Researcher: The target is an archaeal pyridoxamine 5'-phosphate oxidase family protein: MVSVPAEIIELMNAKETTKILVTASSDGQPHAIVCGSIFATPDGKAGVAEILMKRAAKNLKDTGKAALSIAAGPKAYELILSNPSRADSGPMFDGMKAKLAEMNLPCFAVWSFDVVEVWNESAGPDAGKKIC

The starting nanobody, numbered sequentially like the target, is: QVQLVESGGGLVQAGGSLRLSCAASGSVSSISIMGWYRQAPGKERELVAAISIREGDTYYADSVKGRFTISRDNAKNTVYLQMNSLKPEDTAVYYCAAVDLNLTPQYWGQGTQVTVSS

Modeller: All structures and binding changes here are computed predictions, not measurements.

Researcher: Should I expect changing the binder's tyrosine 59 to methionine to alter binding?

Modeller: No, predicted binding stays about the same. In CDR2, Tyr59 rests against the target's Phe108. Flexible methionine keeps that contact and reaches Leu52 and Pro106 too, without evident benefit. The starting design remains the incumbent, the best so far.

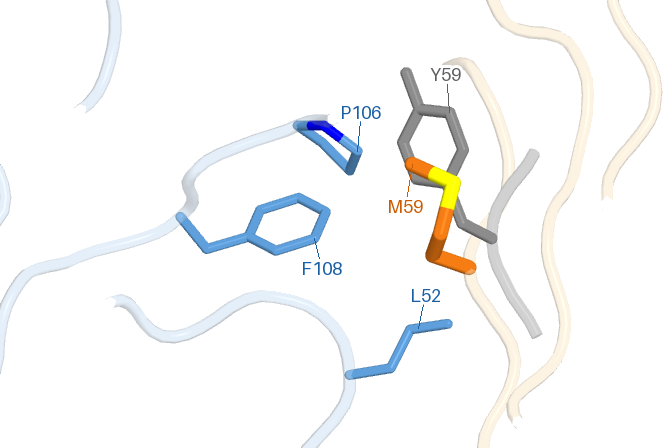
Tyrosine 59 (gray) to methionine (orange), with target Leu52, Pro106 and Phe108 (blue). Throughout, dashed lines are the polar contacts of just the one model drawn; the description keeps to bonds found in a majority of the models.

Researcher: Is the effect of asparagine 102 to tryptophan positive, negative or null?

Modeller: Null, as modelled. Asn102, in CDR3, hydrogen-bonds to the target's Lys15 backbone, whereas tryptophan only grazes that loop. New packing between binder Leu103 and target Leu105 may offset the lost bond. The incumbent stands.

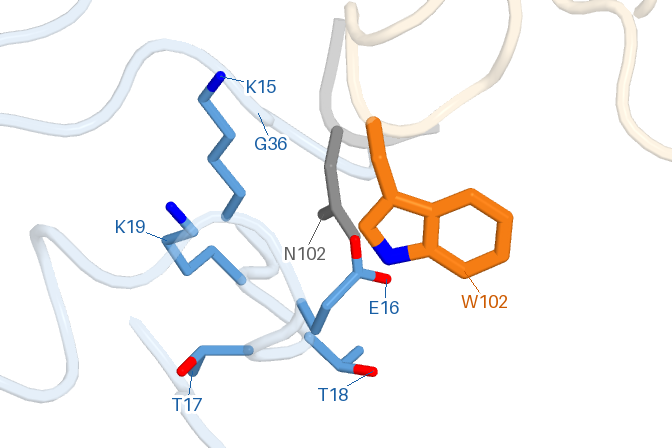
Asparagine 102 to tryptophan, with target Lys15 through Lys19 and Gly36.

Researcher: Characterise the outcome of aspartate 57 to glutamate with tyrosine 59 to histidine.

Modeller: Impaired predicted binding, so both are dropped. Asp57, in CDR2, lies against the target's Leu52 and Lys54 and hydrogen-bonds to the Lys54 backbone, while Tyr59 meets Phe108. The variant cannot be placed reliably on the target, and neither substitution can be blamed individually.

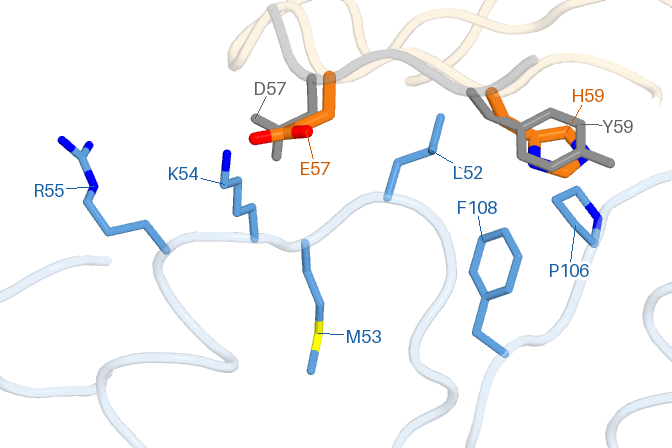
Aspartate 57 to glutamate and tyrosine 59 to histidine, with target Leu52 through Arg55, Pro106 and Phe108.

Researcher: Does leucine 101 to tyrosine favour or disfavour binding?

Modeller: Neither, by prediction. Both residues lean on the target's Val34 and form a backbone-to-backbone hydrogen bond with Gly36. The ring seems to fit this CDR3 position without adding anything, and leucine stays.

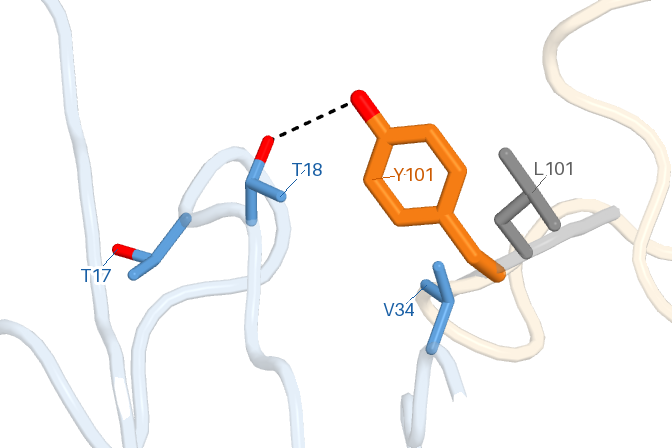
Leucine 101 to tyrosine, with target Thr17, Thr18 and Val34.

Researcher: Should I expect aspartate 57 to isoleucine to change binding?

Modeller: Yes, for the worse in the prediction, with no dependable bound arrangement. Isoleucine's side chain cannot accept a hydrogen bond from the target's Lys54 backbone, which suggests that aspartate supplies a polar anchor. Asp57 stays.

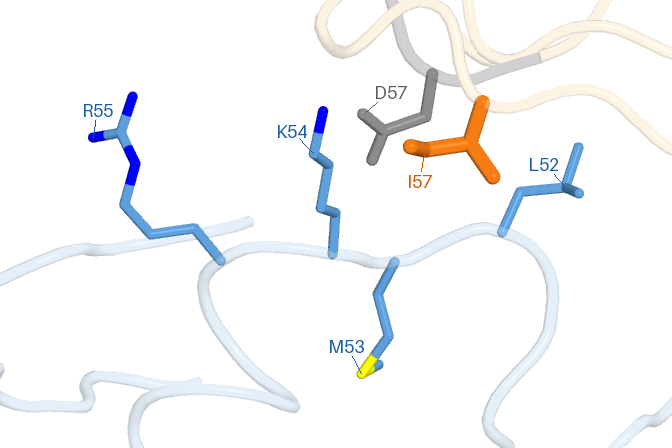
Aspartate 57 to isoleucine, with target Leu52 through Arg55.

Researcher: What is the effect of tyrosine 59 to glycine with leucine 101 to proline?

Modeller: Null, as computed, and neither is kept. Gly59 hardly reaches the target's Phe108. Pro101, which lacks a backbone NH, still meets Val34 but loses the Gly36 bond. Binder Leu103 gains contact with target Leu105, perhaps compensating, though neither lost interaction looks essential.

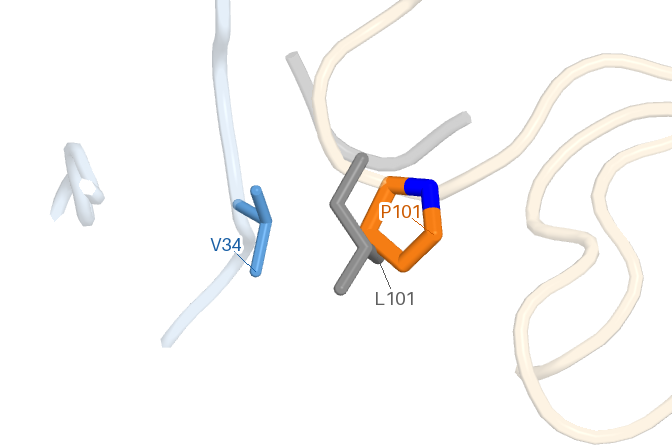
Leucine 101 to proline, with target Val34.

Researcher: Characterise the outcome of leucine 101 to isoleucine.

Modeller: Essentially unchanged predicted binding, so the incumbent holds. Packing against the target's Val34 survives and the Gly36 bond goes, while binder Thr58 gains a backbone hydrogen bond to target Lys54. Position 101 appears tolerant of different shapes.

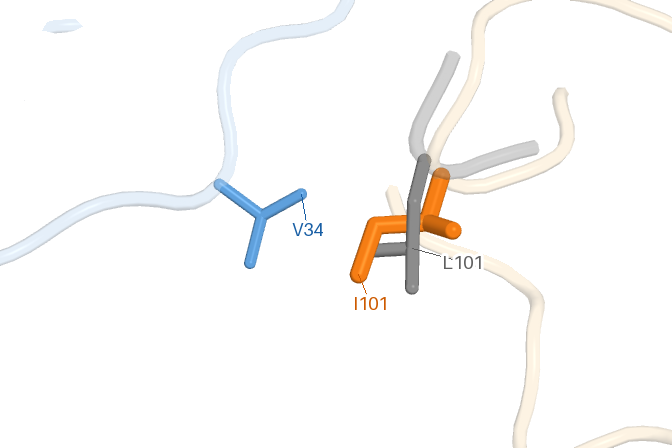
Leucine 101 to isoleucine, with target Val34.

Researcher: Does leucine 103 to asparagine with threonine 104 to leucine favour or disfavour binding?

Modeller: It is predicted to do neither, although the CDR3 contacts rearrange. Position 103 gives up the target's Gly36 and Ser37, while position 104, which only brushed Lys15, now packs against Gly36 and Met103. Binder Asn102 bonds to the backbones of target Thr17 and Lys19 and takes over Val34 from binder Leu101. The new leucine may substitute for the old one. Neither substitution is retained.

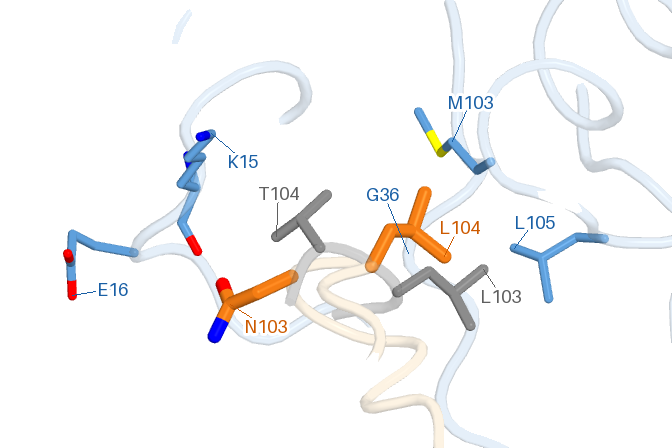
Leucine 103 to asparagine and threonine 104 to leucine, with the old binder overlaid on the new pose and target Lys15, Glu16, Gly36, Met103 and Leu105.

Researcher: Should I expect the binder's isoleucine 51 to methionine to change binding?

Modeller: No, modelled binding holds level. Either side chain at this CDR2 position only skims the target's Leu52. The Thr58 bond to target Lys54 appears again, without evident gain. Isoleucine stays.

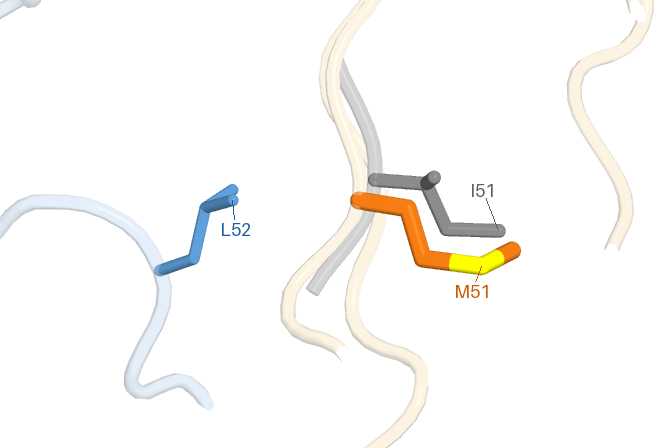
Isoleucine 51 to methionine, with target Leu52.

Researcher: Is the effect of alanine 50 to isoleucine positive, negative or null?

Modeller: Positive, with a large predicted gain. Ala50, in CDR2, scarcely reaches the target's Leu52, but isoleucine packs against both Leu52 and Pro106, probably filling a hydrophobic gap between them. The Thr58 bond also forms, though it brought no gain in earlier variants. This becomes the incumbent.

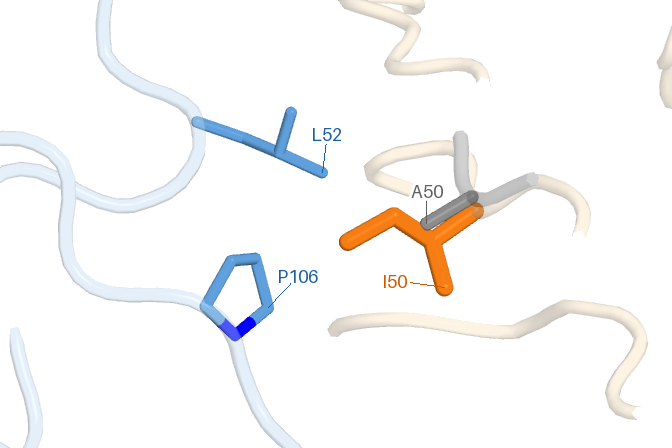
Alanine 50 to isoleucine, with target Leu52 and Pro106.

Researcher: Characterise the outcome of the binder's arginine 54 to glutamine with leucine 101 to glutamate.

Modeller: Improved predicted binding, and both are carried forward. Position 54, in CDR2, only grazes the target's Val34 before and after. Glu101 keeps the Val34 packing and restores the Gly36 backbone bond, which the incumbent had lost, while the Thr58 bond disappears. Both substitutions make the binder more negative, which might suit a site containing several lysines, but their contributions cannot be separated.

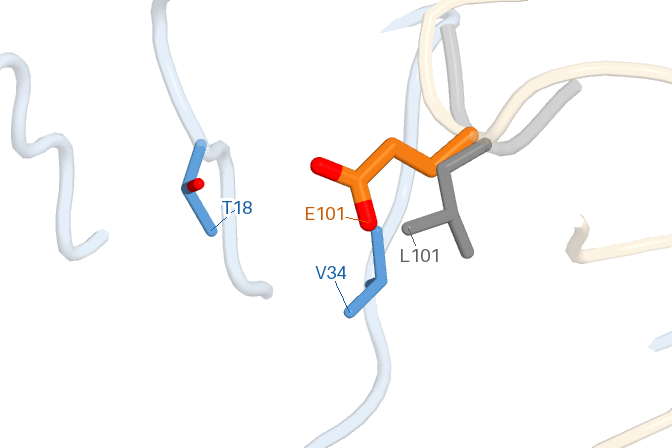
Leucine 101 to glutamate, with target Thr18 and Val34.

Researcher: Does aspartate 57 to histidine favour or disfavour binding?

Modeller: It strongly disfavours predicted binding and is rejected. Histidine still lies against the target's Leu52 and Lys54 but loses the backbone hydrogen bond. Binder Glu55 also loses its salt bridge to target Arg55, packing against His31 instead. Since the variant with glutamate at 57 also suffered, aspartate's short reach may matter alongside its charge, though that variant had a second substitution.

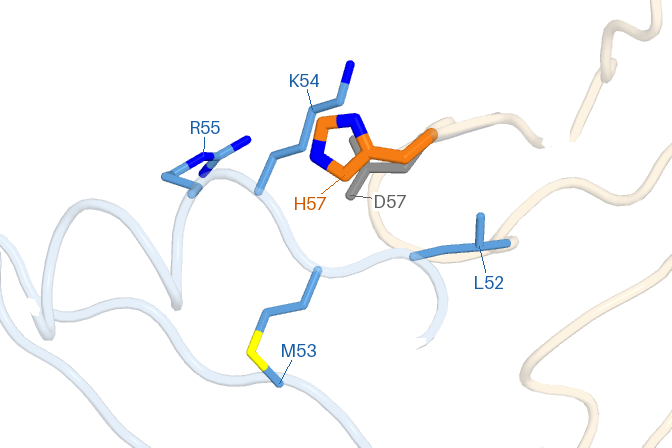
Aspartate 57 to histidine, with target Leu52 through Arg55.

Researcher: Should I expect proline 105 to aspartate to change binding?

Modeller: Yes, for the better as modelled, giving a new incumbent. Pro105, in CDR3, has no consistent target contact, whereas aspartate forms a salt bridge with Lys15, the likely source of the gain. Binder Ile33 also picks up target Leu105 and binder Gln106 bonds to target Asn104, although binder Leu103 leaves Met103.

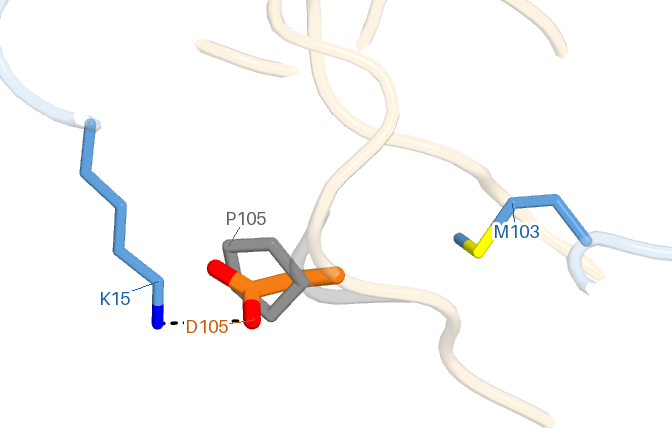
Proline 105 to aspartate, with target Lys15 and Met103.

Researcher: Is the effect of the binder's isoleucine 51 to valine positive, negative or null?

Modeller: Null in the prediction, so isoleucine remains. Valine makes the same glancing contact with the target's Leu52. As with methionine, changing hydrophobic size here seems to matter little.

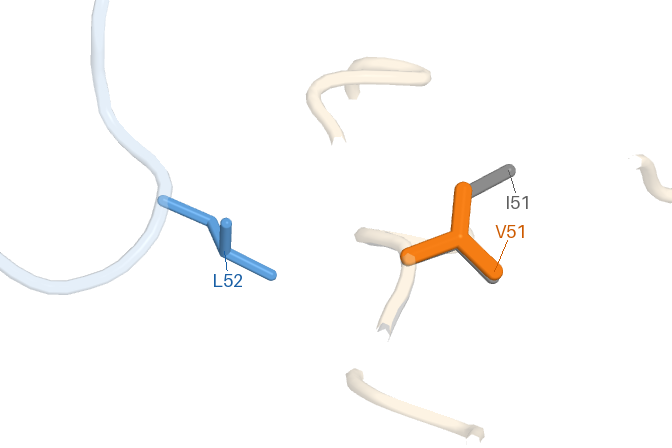
Isoleucine 51 to valine, with target Leu52.

Researcher: Characterise the outcome of leucine 103 to asparagine on its own.

Modeller: Impaired predicted binding, so leucine stays. It packs against the target's Gly36 and Ser37, while polar asparagine only brushes these and the nearby hydrophobic residues. Binder Thr104 comes against target Lys15, and the Asp105 salt bridge is lost. The earlier variant with Asn103 had Leu104 to cover Gly36 and no such bridge to lose, which may explain the difference.

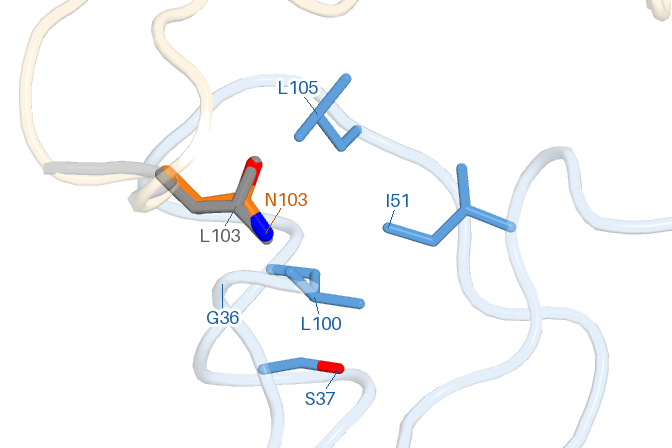
Leucine 103 to asparagine, with target Gly36, Ser37, Ile51, Leu100 and Leu105.

Researcher: Which design is best overall?

Modeller: The one carrying Ile50, Gln54, Glu101 and Asp105, with far better predicted binding than the start and a confidently modelled interface: QVQLVESGGGLVQAGGSLRLSCAASGSVSSISIMGWYRQAPGKERELVAIISIQEGDTYYADSVKGRFTISRDNAKNTVYLQMNSLKPEDTAVYYCAAVDENLTDQYWGQGTQVTVSS

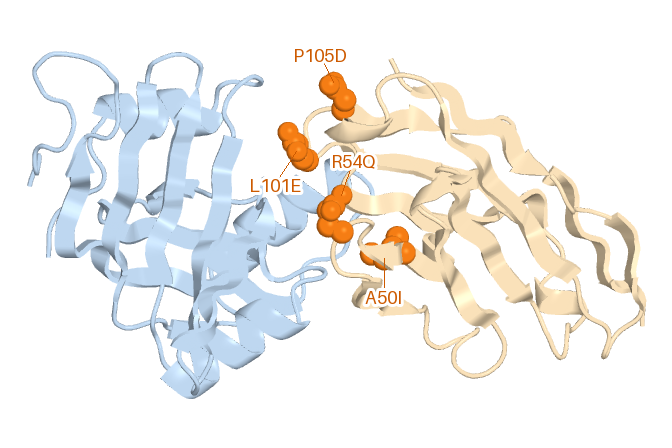
The final complex, with the target pale blue, the binder pale orange and side chains that differ from the start as orange spheres.

Researcher: What does this target want from a binder?

Modeller: The predictions favour hydrophobic cover for the target's Leu52, Leu105 and Pro106. Binder Ile50 brings the largest gain there, supported by Ile33, Leu47 and Val99. Around that patch they favour acidic side chains: Asp57 at the target's Lys54 backbone, Glu55 at Arg55 and Asp105 at Lys15. Binder Leu103 covers target Gly36 and Ser37, while binder Tyr37, Gln106 and Trp108 hold target Met103 and Asn104, though those three are untested.

Binder positions 51, 59, 101 and 102 appear tolerant, and extra hydrophobic bulk at 51, 101 or 102 brings no predicted gain. The substitutions to avoid are those that replace Asp57 or put asparagine at 103 without a neighbouring leucine to take over its packing.